Client: The target is a putative enzyme related to lactoylglutathione lyase. What is its site like?

Consultant: It combines strands, loops and a short helical stretch, with hydrophobic side chains bordered by charged ones.

Client: Here is the target: MKLASVRLIARDVRGLVAFYETVTGAKAEWLAPVFAEIVTPGASLAIGSEETVALFQEGSAEAAANRTAIIELQVEDIDAEFARLKTLDVVHEPKLLPWGNRTFQLRDPEGNLVSLYMPETEAAKARFGSRS

And the starting minibinder, 73 residues long: GMTHEELLAFAKELKAMASKVPSHNAEFLGAFLLSAVEQQKETGAFTLEELEEFLKTFAPYLERRLARMKAAQ

Co-folded model of the target and the binder:
């Protein structure tokens, strides 16, 4: 089993894609005007309109309703990322968390919580190894 | 613009192309667009013009993915 993709359902697909293009520095690939993906090492972040839910069960997913899942992005240089991203909707500035990751958080335009983090302590670095 | 019959044929072609791409999202989108065309008259969720735009966006994406696979051998 592998986690291949996380799919966000959006009211404003273009706006949400633009946010994640800015945050990741990657260019999205558009499969249709209602569906795009940003490919990162190991997994894809997919963003689709509410209409794209129809093949599953109509109404089984709702845009702007996520209160629980946190999107977590490991970065190589947290200070550089914060300097670049601090004009977005910052939930908290970079701080060292008790498990050894320096972390800051953003809120995306549809209310999803996004953590950007970098292992900082020796224990945290050892746990994540050579993952960049 | 394309007729419903033409959109249906195009969607079927693209779904078949999508099955050759090793991507869950590409296979999903191919099935979604075919279903959206098949259901257009009953649901009215998208106009024929919107469905044409969707399929015309999907086609070059699939061509790029297939070209990348061919280049990677």

How do they meet?

Consultant: Binder helix 2 lies against target R7, F35, T52 and L55, while helix 3 follows target E29 to V34. The structures and every effect on binding come from computation, not experiment.

Client: The first step mutates the binder with F54->I. In helix 3, F54 rests on target P33 and V34. What happens?

Consultant: Predicted affinity is far lower, and no reliable complex emerges. Branching close to the backbone may fit poorly against this loop.

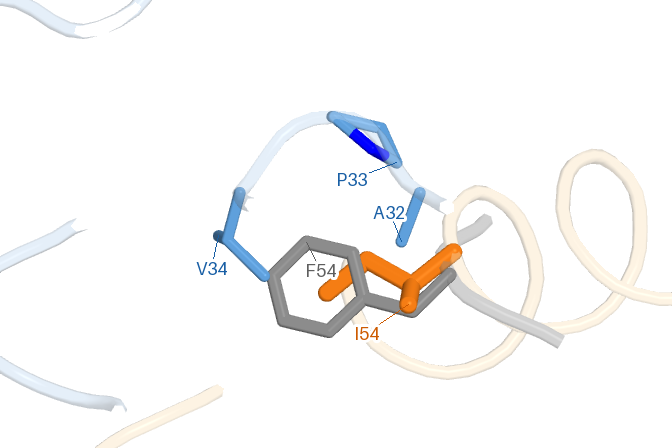
F54->I near target A32, P33 and V34, with the old side chain gray, the new one orange and target residues blue. These views use one predicted model apiece and draw its polar contacts as dashes; only those that persist from model to model count as bonds in the text.

Client: What about F28->Y/F46->D/F54->E/R65->H? In helix 2, F28 contacts target R7, F35, T52, L55 and F56. Loop residue F46 meets target E51, F54 meets P33 and V34, and R65 in helix 3 grazes E37.

Consultant: The set is predicted to be severely damaging. Its placement is uncertain, and no single mutation can be blamed, though trading two contacting rings for acids is plausibly costly.

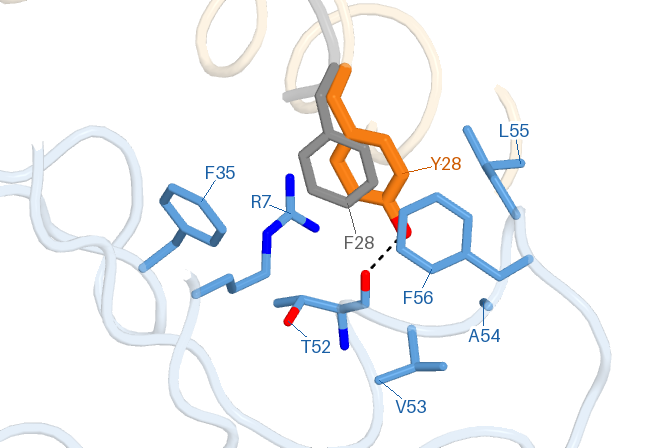
F28->Y with target R7, F35, T52, L55 and F56.

Client: And F28->M alone, replacing the ring held among target R7, F35, T52, L55 and F56?

Consultant: It is predicted to bind far worse, with no dependable docking. Flexible methionine may be unable to fill the pocket as a flat ring does.

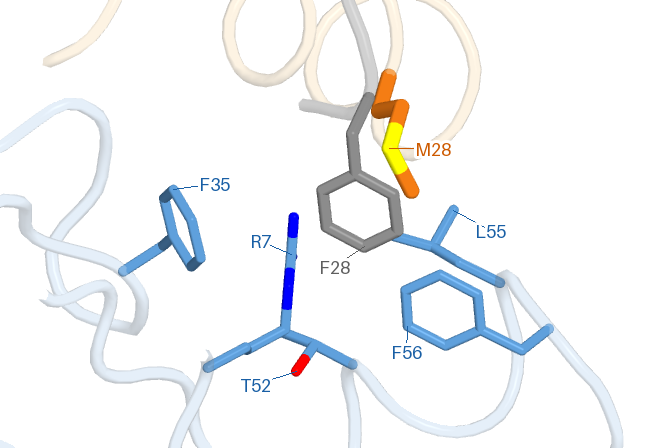
F28->M amid target R7, F35, T52, L55 and F56.

Client: How does F28->P fare in that pocket?

Consultant: Predicted affinity is much lower, and the binder finds no settled position. Proline removes the ring and probably disturbs helix 2 too.

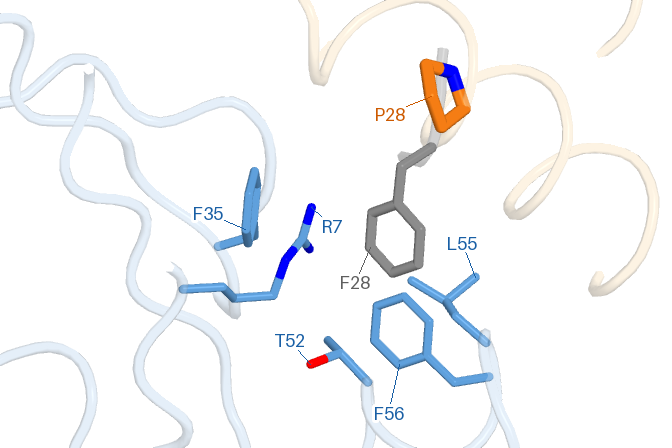
F28->P beside target R7, F35, T52, L55 and F56.

Client: Next is S23->T/L29->H/F54->Y/R68->L. Loop residue S23 has no lasting contact, and L29 in helix 2 touches target L31 and F35. F54 covers target P33 and V34, while R68 in helix 3 forms a salt bridge with target E29.

Consultant: Together they are predicted to be very damaging. No trustworthy contacts emerge, but a more polar position 29, a lost charge pair or the added hydroxyl at 54 could each contribute.

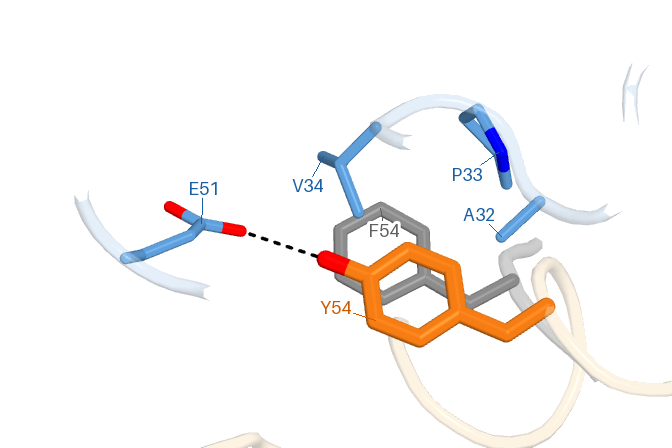
F54->Y with target A32, P33, V34 and E51.

Client: And S23->F/F28->M/T57->N/R68->L? This involves the free loop position, the pocket ring and the salt bridge again, plus T57 in helix 3, which lies on target A32 and P33.

Consultant: That design is predicted to bind much worse and cannot be placed reliably. F28->M may be explanation enough, given its effect alone.

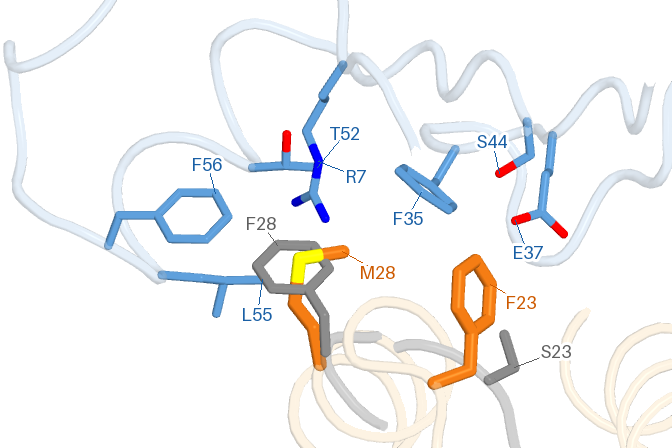
F28->M and S23->F with target R7, F35, E37, S44, T52, L55 and F56.

Client: What if F54->D replaces the ring on target P33 and V34?

Consultant: Predicted affinity is lower. D54 contacts target A32 and P33, so a short side chain fits, but its charge may be unwelcome beside these nonpolar residues.

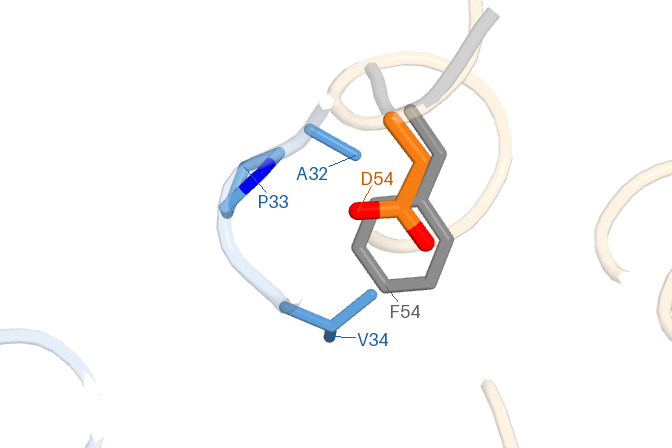
F54->D next to target A32, P33 and V34.

Client: In helix 2, binder S35 only brushes target L55. What does S35->I do?

Consultant: It is predicted to be damaging. I35 does settle against target L55, so the contacts don't explain the loss.

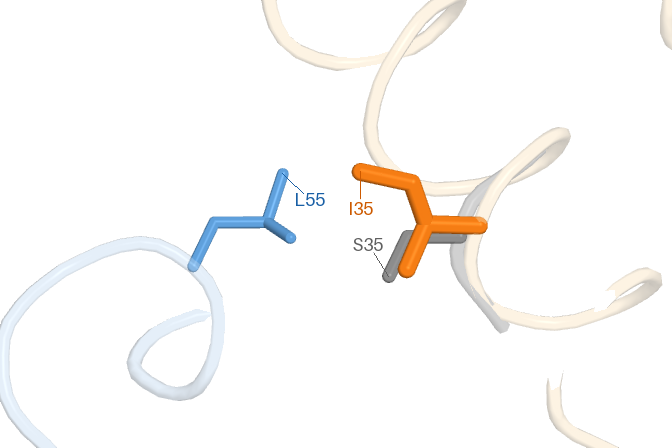
S35->I beside target L55.

Client: How about E53->G in helix 3, where the glutamate leans on target P33?

Consultant: It is predicted to be tolerated, without a gain, so it isn't kept. G53 hardly reaches target P33, suggesting that this contact contributes little.

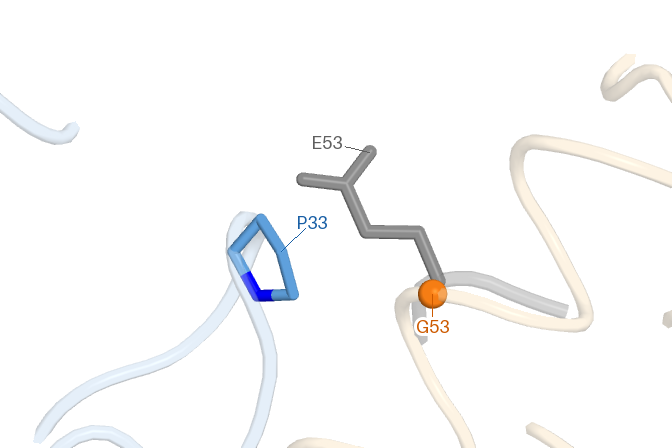
E53->G near target P33.

Client: And L29->I, where the leucine meets target L31 and F35?

Consultant: Predicted affinity is about the same, and the start remains the running best. I29 keeps both contacts, as might be expected of an isomer, although binder F58 loses its backbone hydrogen bond with target L31.

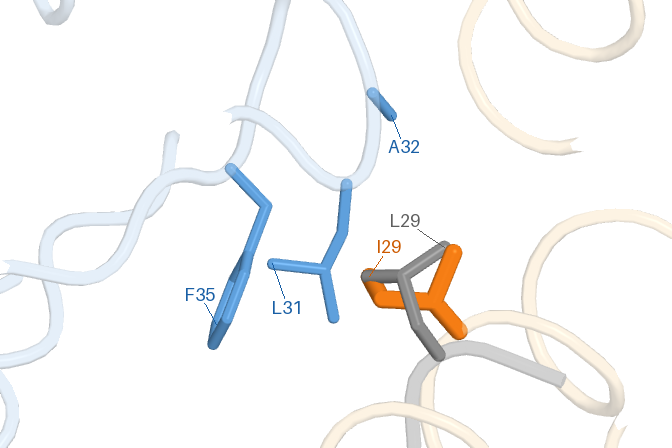
L29->I with target L31, A32 and F35.

Client: What does F28->L do in the pocket of target R7, F35, T52, L55 and F56?

Consultant: It is predicted to bind far worse, with no convincing arrangement. Taken with methionine, this suggests that hydrophobicity alone cannot replace the ring's size and shape.

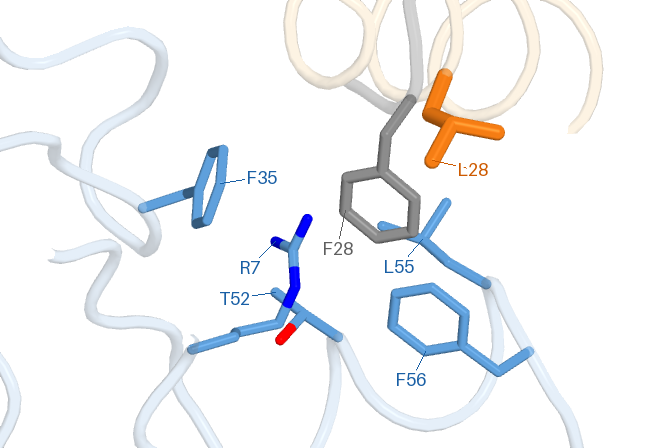
F28->L among target R7, F35, T52, L55 and F56.

Client: Consider A31->G/E53->P/F54->T/T57->I. In helix 2, A31 skims target L55. The other three all touch target P33, with F54 also on V34 and T57 on A32.

Consultant: Predicted affinity is sharply lower, and the binding geometry is unresolved. Glycine and proline may weaken both helices, but the effects can't be separated.

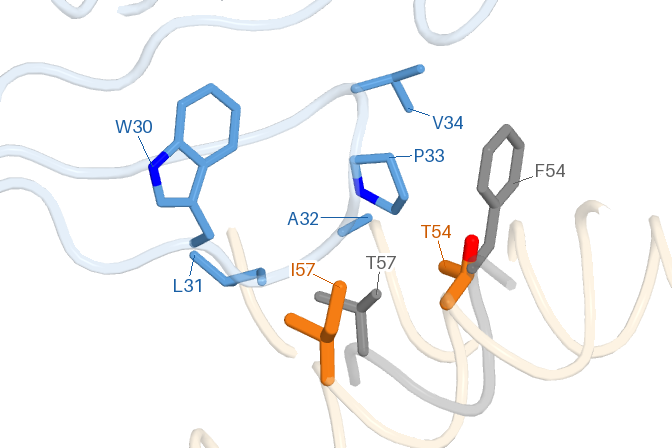
T57->I and F54->T along target W30, L31, A32, P33 and V34.

Client: What about F54->N, again replacing the ring on target P33 and V34?

Consultant: This is predicted to be advantageous and becomes the running best. N54 contacts target A32, P33 and V34, while binder F46 gains contact with target V34, and binder N25 adds packing against target E37. A compact, neutral amide may suit this loop, avoiding phenylalanine's bulk, isoleucine's early branch and aspartate's charge.

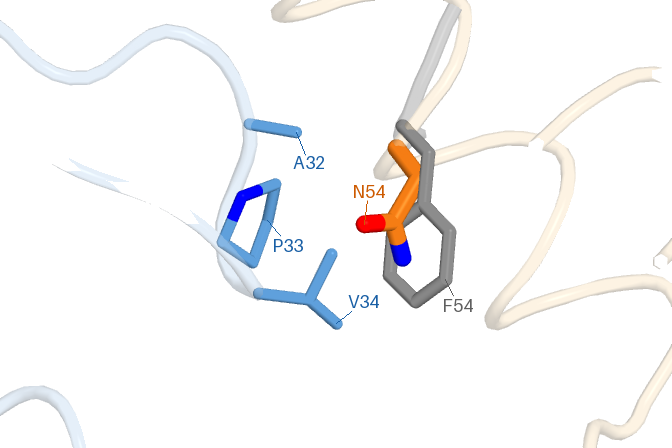
F54->N against target A32, P33 and V34.

Client: On that design, the next step is N25->Q. In helix 2, N25 hydrogen-bonds to target R7 and E37 and lies against F35 and E37.

Consultant: It is predicted to bind better and is carried forward. Q25 hydrogen-bonds to target S5 and R7 and keeps the F35 contact, giving up E37. The extra length probably places the amide more comfortably on the strands.

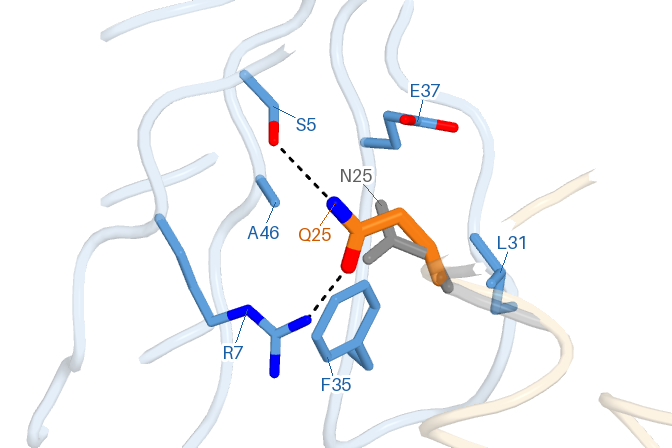
N25->Q with target S5, R7, F35 and E37.

Client: And F32->M? That helix 2 ring sits against target E51, T52 and L55.

Consultant: Predicted affinity is far lower than for the running best. M32 retains target T52 and L55 but not E51, and binder F46 loses target V34. The broad ring may both cover this patch and support neighboring packing.

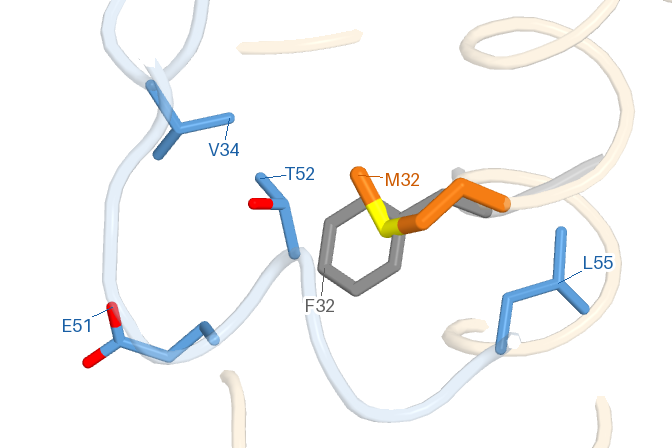
F32->M near target V34, E51, T52 and L55.

Client: What about S35->W, at the serine that just reaches target L55?

Consultant: Predicted affinity is essentially unchanged, so the running best stands. W35 covers target A54 and L55, but binder F28 loses L55, perhaps an even trade.

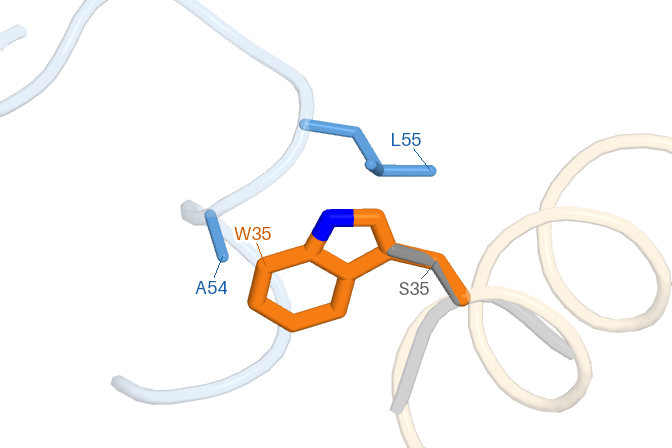
S35->W beside target A54 and L55.

Client: Then L29->I/S35->W/A45->Y/P60->E? L29 contacts target L31 and F35, and S35 grazes target L55. Neither loop residue A45 nor P60 in helix 3 has a consistent partner.

Consultant: Predicted affinity is higher, and all four are kept. I29 holds the same contacts, W35 meets target A54 and L55, Y45 reaches target E51, and E60 stays without a partner. Binder Q25 and N54 lose hydrogen bonds to target S5 and the V34 backbone, respectively, and binder F28 loses target L55. The first two mutations are each neutral alone, so the gain may come from Y45's contact, removing a helix proline, or the combination.

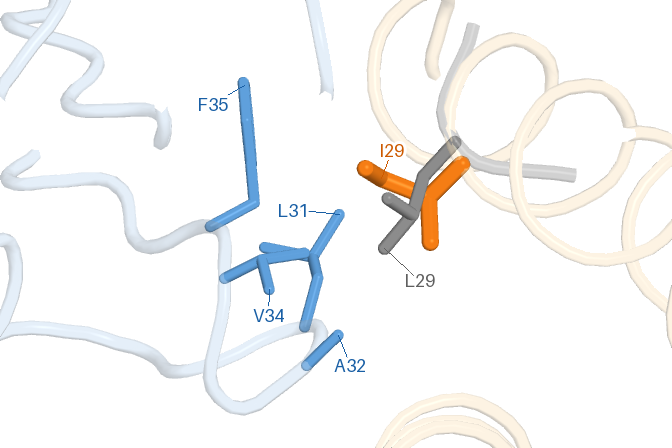
L29->I alongside target L31, A32, V34 and F35.

Client: Which design is best overall?

Consultant: The one carrying N25->Q/L29->I/S35->W/A45->Y/F54->N/P60->E. It is predicted to bind far better than the start, with a confidently modelled interface. Its sequence is: GMTHEELLAFAKELKAMASKVPSHQAEFIGAFLLWAVEQQKETGYFTLEELEENLKTFAEYLERRLARMKAAQ

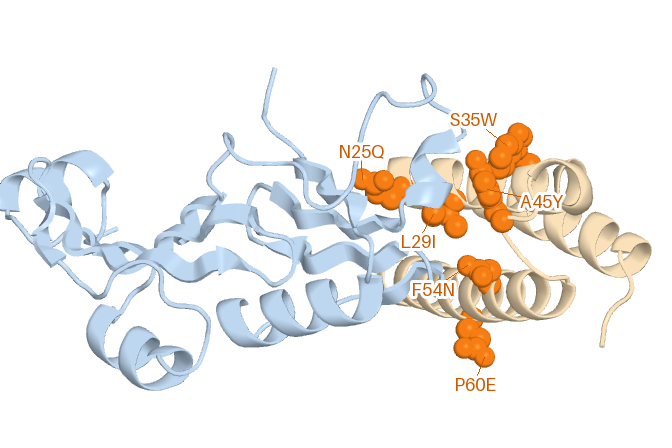
The whole final complex, with the target pale blue, the binder pale orange and side chains that differ from the start as orange spheres.

Client: So what does this target want from a binder?

Consultant: The predictions favor phenylalanine at binder positions 28 and 32, the first among target R7, F35, T52 and F56, the second over E51, T52 and L55. They favor neutral amides nearby: glutamine at 25 for target R7, and asparagine at 54 for the loop around target P33. Leucine or isoleucine serves at 29.

Binder F58 and Y61 lie on target L31, and binder R64 and R68 pair with target E29, though no step isolates their worth. Position 53 tolerates glycine, and 35 accepts tryptophan, while Y45 and E60 have support only in combination. The predictions argue against nonaromatic replacements at 28, methionine at 32, isoleucine at 35, and isoleucine or aspartate at 54.